# Nanobody variants against an Acinetobacter baumannii site-specific integrase

Target, a site-specific integrase from Acinetobacter baumannii, possibly a single domain: MLDREILLKKWLDEYLLANKSNETIYTLKNSLNLFFEYTNLALEEIEASDIRTFIAYRAQNGVGVSPLKKNISAIRTFFHYLTKEKLI

Starting nanobody, numbered sequentially along the chain: QWQLVESGGGLVQAGGSLRLSCTASGFTLNKVALGWYRQTAGNEREWVAAINPNGNALYADSVKGRFTISRDNAKNTVYLQMNSLKPEDTAVYYCAANEKGRPYDESAWDYWGQGTPVTVSS

Co-folded model of the target and the binder:
Amino acid sequence: MLDREILLKKWLDEYLLANKSNETIYTLKNSLNLFFEYTNLALEEIEASDIRTFIAYRAQNGVGVSPLKKNISAIRTFFHYLTKEKLI
Amino acid sequence: QWQLVESGGGLVQAGGSLRLSCTASGFTLNKVALGWYRQTAGNEREWVAAINPNGNALYADSVKGRFTISRDNAKNTVYLQMNSLKPEDTAVYYCAANEKGRPYDESAWDYWGQGTPVTVSS
Repeated sequence: MLDREILLKKWLDEYLLANKSNETIYTLKNSLNLFFEYTNLALEEIEASDIRTFIAYRAQNGVGVSPLKKNISAIRTFFHYLTKEKLI
Repeated sequence: QWQLVESGGGLVQAGGSLRLSCTASGFTLNKVALGWYRQTAGNEREWVAAINPNGNALYADSVKGRFTISRDNAKNTVYLQMNSLKPEDTAVYYCAANEKGRPYDESAWDYWGQGTPVTVSS
């Protein structure tokens, strides 16, 4: 049985296989960990509105535009991967 | 039967503070998103604040920095601490709950309280 931590690792391994830097992989991992700390919704229940609300929460807590764009990109890319691979 | 009951409203001078409470019965709050709305006569209900099950809060721009939403799951209660009150904060305040744990955005609110009136005099 796969869970969100296992699926996150599976996705990040794709970046390792593509020779992406450790810094890039860490940045992606951190973005997803912040999202997973924000919500306990199951991966298959998460909707685009949940991502928008998470970003609004971070903006209200003083996070600037550039880090927010990185968070959005990482989260959307992760869910696109899950959908493409039929893991959700 | 599931119920939400607000309390703590009243009359307060501008610049003052009030703390609203909303207590649930018939269900537990620990997996539920909670929100506060307000309504003035002749207007639609206006979203004020929301808090998800993990304790993450969002606020309308008009109240950010002045109001704080919090939850006490052991008491099955959500609070709205209202500081630096202004006459435009005068309204009936309603609490609401969403069973799926989503805050106010695009989710339907499943349950509503009957409201508690707040009057802020100048």

All structures and outcomes described here are computed predictions, and none comes from an experiment.

## N52L+N56R

N52L+N56R, in CDR2, underperforms the starting design in silico. In that first baseline, binder N52 hydrogen-bonds to the backbone of target Y38, while binder N56 rests against target Y38 and Y57 and hydrogen-bonds to the latter. Leucine has no polar side-chain group, and arginine adds length and charge beside the rings. Either could explain why the variant cannot be placed reliably.

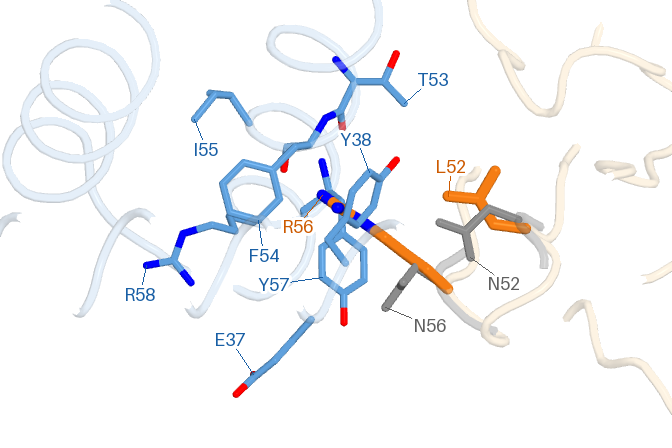
N52L+N56R overlaid on the baseline pose, with old side chains gray, new ones orange and target residues, including Y38 and Y57, blue. Only one of the repeated predictions is pictured each time, with dashes for its possible hydrogen bonds; the text follows the consensus of the predictions, so the two can differ.

## L58F+Y59R

L58F+Y59R is expected to hurt. In CDR2, binder L58 lies against target A56, Y57 and Q60, and the backbone of binder Y59 hydrogen-bonds to that glutamine. Phenylalanine may fit poorly in the leucine's space, while arginine could in principle keep a backbone bond. The variant's position is too uncertain to tell.

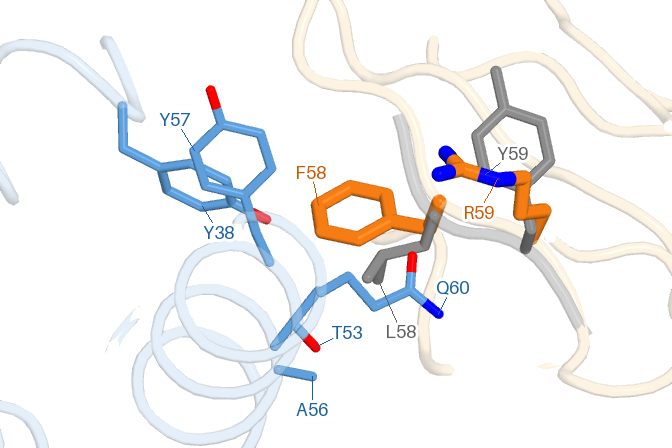
L58F+Y59R on the baseline pose, near target A56, Y57 and Q60.

## N52F+P103Q+D105E

For N52F+P103Q+D105E, the predicted effect is negative. Phenylalanine cannot reproduce the bond from binder N52 to the backbone of target Y38. In CDR3, P103 only grazes target Y38 and T53, and D105 has no lasting contact. That makes position 52 a plausible cause, though no dependable complex emerges to check it.

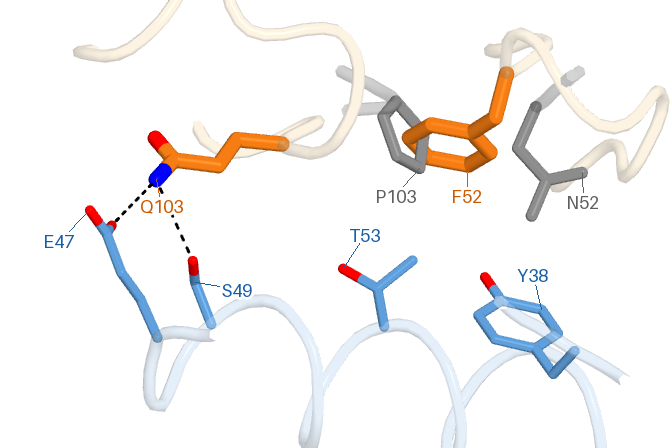
N52F and P103Q with target Y38, E47, S49 and T53.

## N56Q+R102G

N56Q+R102G is predicted to diminish binding. Binder R102, in CDR3, forms a salt bridge with target D50 and a hydrogen bond to the backbone of target E45, and glycine can supply neither. Glutamine at binder position 56 keeps an amide but extends it, perhaps spoiling the bond to target Y57. The variant finds no clear binding mode.

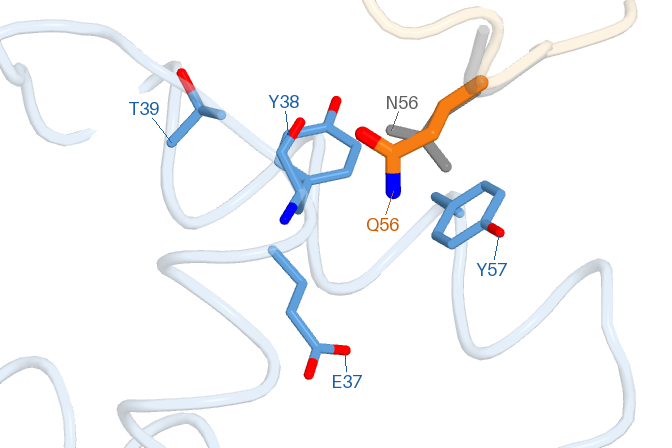
N56Q on the baseline pose, beside target E37, Y38, T39 and Y57.

## N56M+K100T

With N56M+K100T, the modelled interface deteriorates, so the starting design remains the baseline. Methionine trades the amide that bonds to target Y57 for a flexible, nonpolar chain. Threonine removes a positive charge from CDR3, where K100 just brushes target L41. Without a trustworthy placement, their contributions remain unclear.

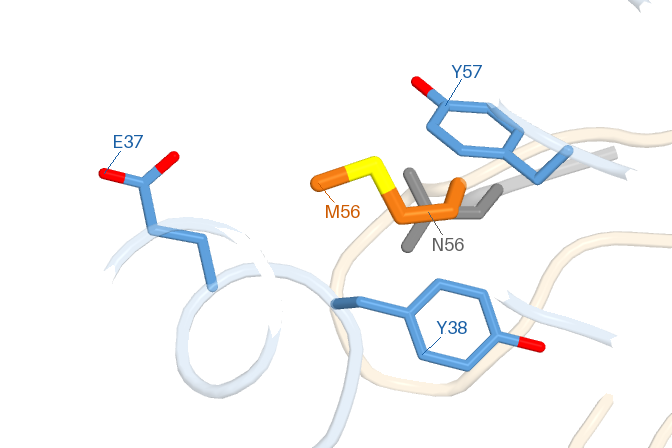
N56M with target E37, Y38 and Y57.

## K31T+N56Y

K31T+N56Y outperforms the baseline in silico by a wide margin, and both changes are carried forward. Binder Y56 stays against target Y38 and Y57 but gives up the hydrogen bond to Y57. Nearby, binder N54 gains a hydrogen bond to the backbone of target Y38.

An aromatic ring offers the target tyrosines a broad, rigid surface, which may be worth more than the lost bond. CDR1 position 31 has no persistent contact before or after, so the contacts point toward Y56, although neither change is tested alone.

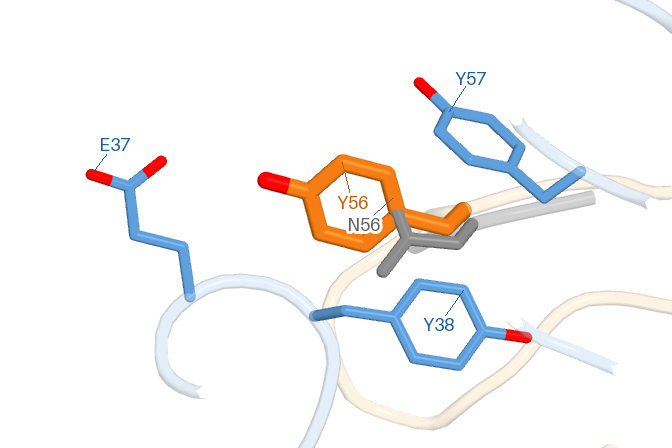
N56Y with target E37, Y38 and Y57.

## N54D+Y56E+Y104N

N54D+Y56E+Y104N is expected to hurt badly. In the new baseline, binder N54 hydrogen-bonds to target N40 and the backbone of target E37 and Y38. Aspartate lacks its donor group, and glutamate replaces the ring of binder Y56, so both add negative charge near target E37. CDR3 also loses Y104, which skims target S49, D50 and T53. Charge repulsion and lost packing are plausible causes, but the variant's geometry is unresolved.

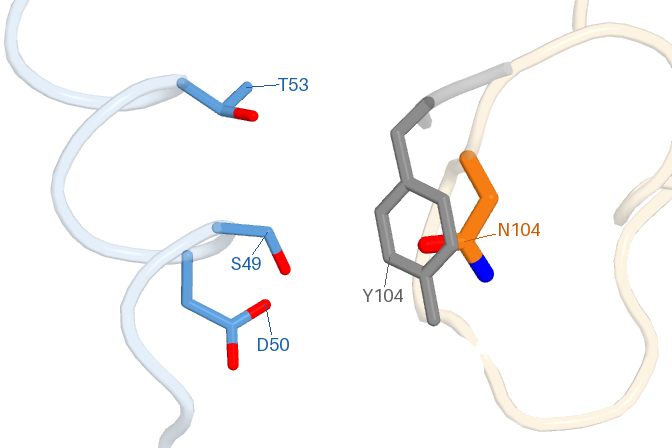
Y104N on the baseline pose, near target S49, D50 and T53.

## N30S+Y56I

The predicted effect of N30S+Y56I is strongly negative. Binder N30, in CDR1, has no regular contact, whereas Y56 lies against target Y38 and Y57. Isoleucine is hydrophobic but short and branched, and the variant has no well-defined placement. Nonpolar character alone may be insufficient here, though N30S could contribute.

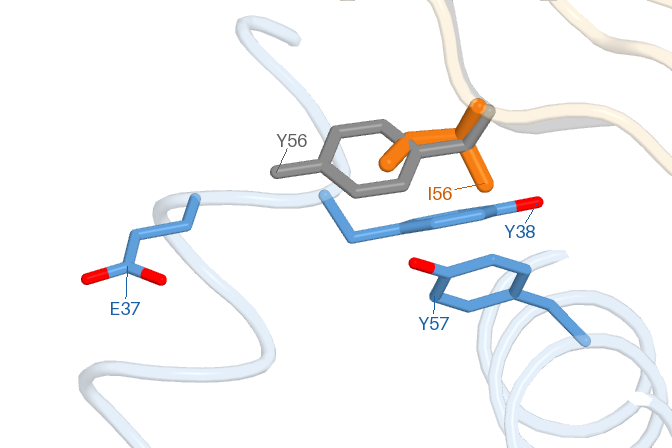
Y56I beside target E37, Y38 and Y57.

## N54D+Y59F

N54D+Y59F greatly underperforms in silico. Binder Y59 bonds to target Q60 through its backbone, which phenylalanine retains. Aspartate at binder position 54, however, cannot donate hydrogen bonds to backbone carbonyls around target E37 and Y38. N54D is the likelier cause on chemical grounds, with no reliable structure to confirm it.

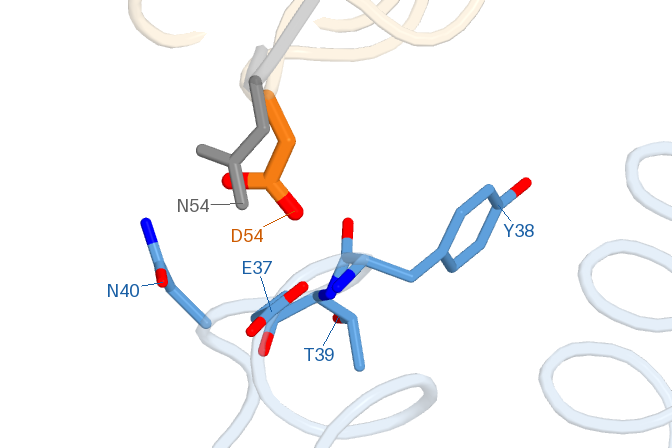
N54D on the baseline pose, with target E37, Y38, T39 and N40.

## K100D+R102Y

K100D+R102Y is predicted to diminish binding sharply. Binder R102 lies along target L41, E47 and D50, pairing with the charge of D50 and bonding to the backbone of target E45. Binder K100 lightly touches target L41. The changes strip positive charge from CDR3 and add a carboxylate facing an acidic patch, which may be why no convincing complex forms.

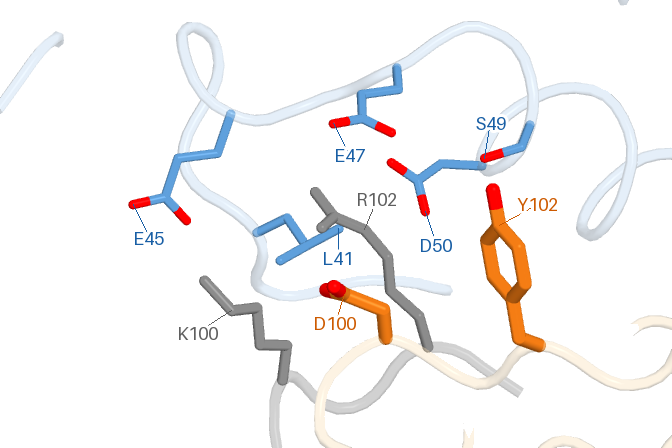
K100D+R102Y on the baseline pose, near target L41, E45, E47 and D50.

## N52W+Y56R+L58E

Under N52W+Y56R+L58E, the modelled interface deteriorates severely. A bulky tryptophan replaces the amide bonded to the backbone of target Y38, arginine replaces the ring against target Y38 and Y57, and glutamate puts charge where leucine meets target A56, Y57 and Q60. The variant cannot be located with confidence, and any of these CDR2 changes could be responsible.

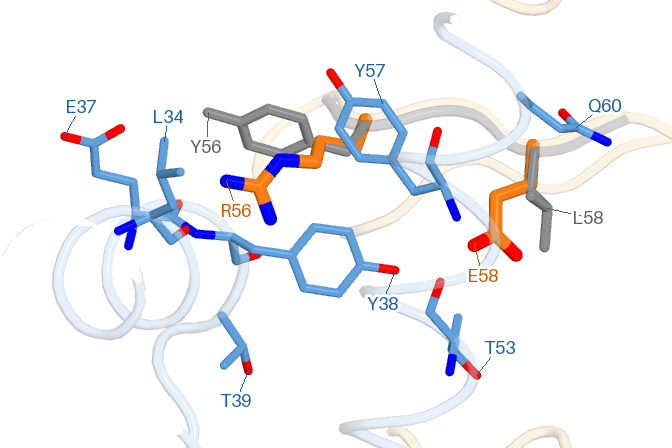
Y56R and L58E on the baseline pose, with target residues including Y38, Y57 and Q60.

## Y56W+P103L

Y56W+P103L underperforms the baseline in silico. Binder W56 keeps contact with target Y38 and Y57 and also reaches E37. Binder L103 settles against target T53, where proline only grazed T53 and Y38. The complex stays well defined, consistent with a preference for aromatics at binder position 56. The contacts do not explain the decline, a reminder that added packing need not mean a better design.

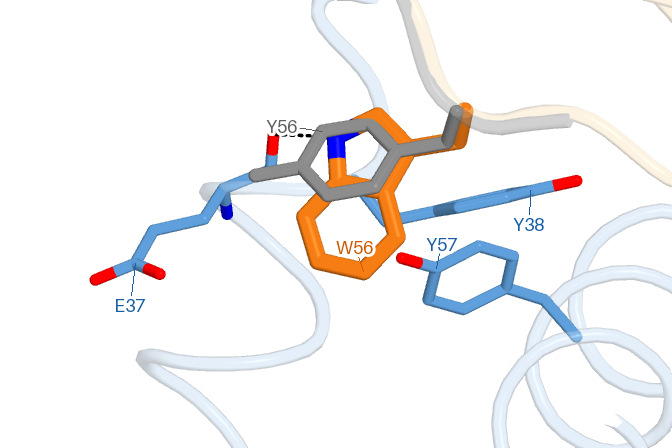
Y56W with target E37, Y38 and Y57.

## Y56N+P103W+A108G

Y56N+P103W+A108G is expected to hurt considerably. Restoring asparagine removes the binder's ring from target Y38 and Y57. In CDR3, tryptophan adds bulk where P103 skims the target, and glycine may loosen the loop at position 108, which has no stable contact. The variant's placement is uncertain, and the accompanying changes prevent a clean test of the reversion.

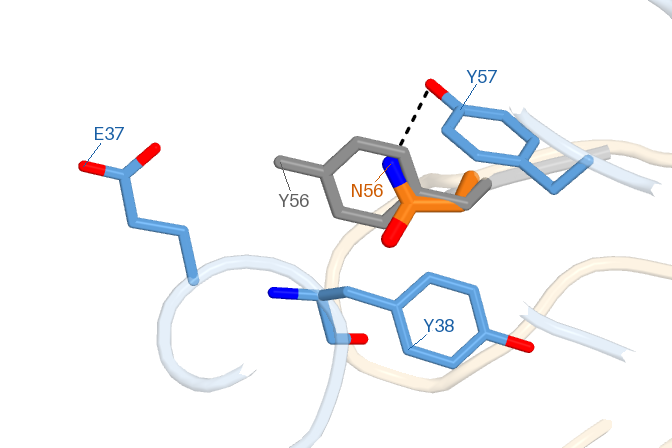
Y56N beside target E37, Y38 and Y57.

## L58P+Y104F

For L58P+Y104F, the predicted effect is negative and large. Proline shortens the side chain facing target A56, Y57 and Q60 and may distort the CDR2 backbone. Phenylalanine removes only the hydroxyl of binder Y104, which sits loosely by target S49, D50 and T53. Proline looks more disruptive, but no firm structure supports that inference.

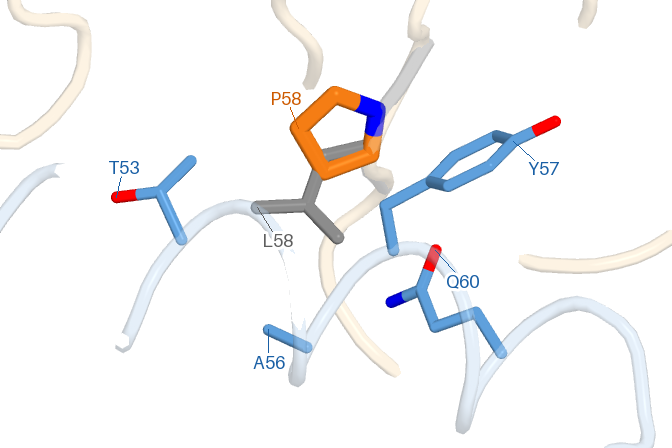
L58P on the baseline pose, near target T53, A56, Y57 and Q60.

## Y56L+N98S

Y56L+N98S is predicted to diminish binding substantially. Binder N98, in CDR3, has no sustained contact, so the evident loss is the ring against target Y38 and Y57. As with isoleucine, the variant lacks a settled binding mode. This suggests that aliphatic chains replace the aromatic face poorly, although each comes with another change.

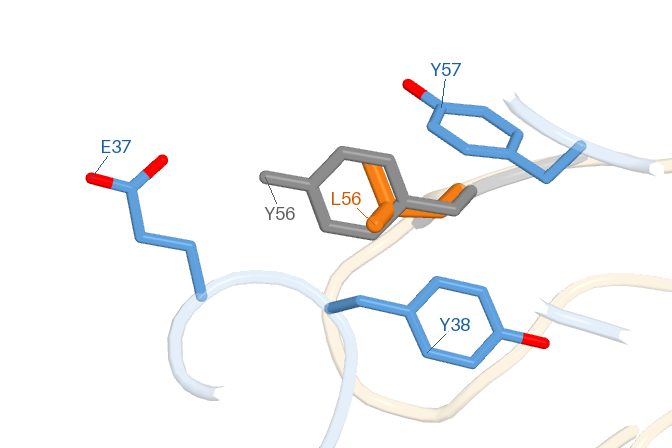
Y56L with target E37, Y38 and Y57.

## A57L+S107A+A108P

With A57L+S107A+A108P, the modelled interface improves greatly, and this variant becomes the baseline. Binder position 57, in CDR2, only brushes target Y57 and Q60 as either alanine or leucine. CDR3 positions 107 and 108 have no lasting contact before or after.

The differences appear elsewhere. Binder L58 shifts its packing from target Q60 to T53, and binder Y104 gains a hydrogen bond to target D50. The changes may reshape or stiffen the loops, as proline often does, but their shares cannot be separated.

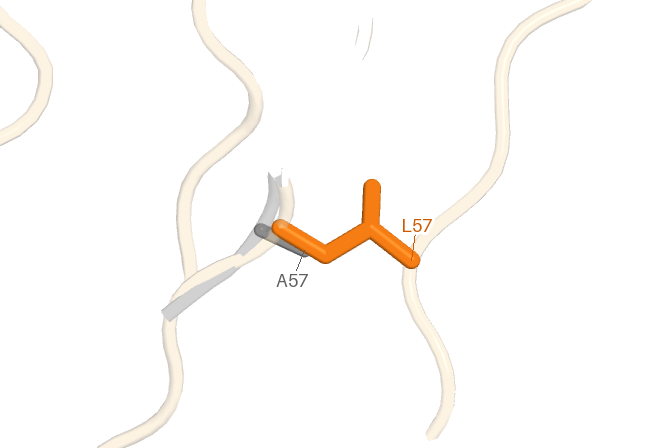
A57L, with no target residue close enough to be drawn.

## L29I+E99R

L29I+E99R is predicted to boost binding, and both changes join the baseline. Neither CDR1 position 29 nor CDR3 position 99 holds a contact before or after, but binder Y104 now also leans against target D50. Swapping glutamate for arginine could favor the acidic target surface from a distance, and isoleucine could adjust loop packing. The contacts establish neither explanation.

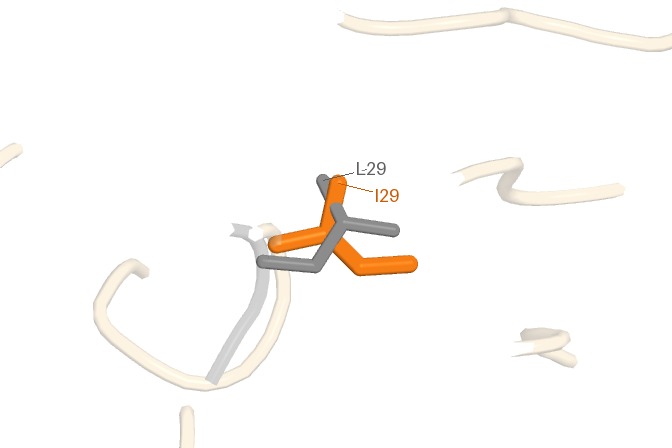
L29I, with no target residue within drawing range.

## N52P+L57Y+R102Y

N52P+L57Y+R102Y underperforms heavily in silico. Proline removes the amide that bonds to the backbone of target Y38, and tyrosine enlarges binder position 57, which has only marginal contact. Binder R102 by now forms salt bridges with target E47 and D50, which a neutral tyrosine cannot maintain. Losses in both CDR2 and CDR3 could explain why the variant has no credible placement.

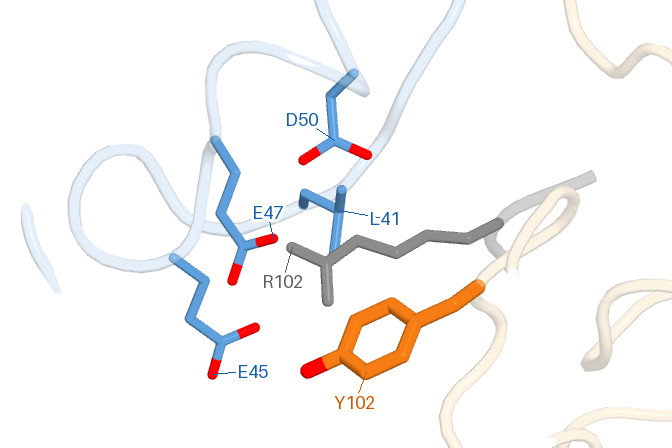
R102Y on the baseline pose, with target L41, E45, E47 and D50.

## Y59N+R102Y

Y59N+R102Y is expected to hurt severely, and the baseline stands. Asparagine could preserve the backbone bond from binder position 59 to target Q60, but tyrosine again removes the charge paired with target E47 and D50. The complex is poorly defined. Every variant replacing R102 fares worse, which suggests that it matters, though it is never changed alone.

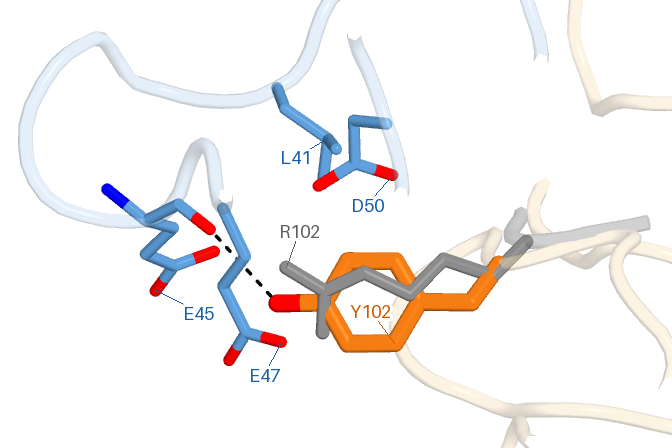
R102Y beside target L41, E45, E47 and D50.

## The resulting design

The best design is L29I+K31T+N56Y+A57L+E99R+S107A+A108P. It far outperforms the starting nanobody in silico, and its interface is predicted with confidence.

Final sequence: QWQLVESGGGLVQAGGSLRLSCTASGFTINTVALGWYRQTAGNEREWVAAINPNGYLLYADSVKGRFTISRDNAKNTVYLQMNSLKPEDTAVYYCAANRKGRPYDEAPWDYWGQGTPVTVSS

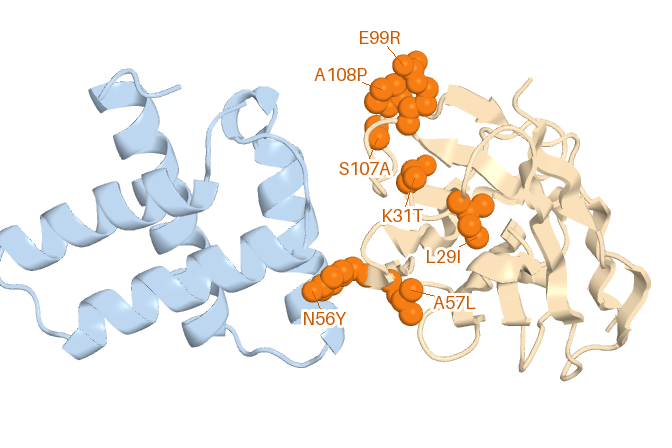
The whole final complex, with the target pale blue, the binder pale orange and side chains that differ from the start as orange spheres.

## What the predictions favor against this target

In CDR2, the predictions favor tyrosine at position 56, packed against target E37, Y38 and Y57. Beside it, they favor small amides: binder N52 bonds to the backbone of target Y38, and binder N54 to target N40 and the backbone of E37 and Y38. Binder L58 supplies a nonpolar surface for target T53, A56 and Y57, while the backbone of binder Y59 and framework K64 hold target Q60.

In CDR3, they favor positive charge facing the acidic patch. In the final model, binder K100 pairs with target E45, and binder R102 with target E47 and D50. Binder Y104 adds a ring against target S49, D50 and T53 and a hydrogen bond to D50. Positions with little or no direct contact also deserve attention, since changing them can improve the modelled interface while the main contact residues stay in place.

The predictions disfavor nonpolar replacements for binder N52, aspartate at 54, non-aromatic residues at 56, and the loss of L58, K100 or R102. These preferences are inferred from combined changes, so they are firmest where several variants agree, as for keeping Y56 and R102.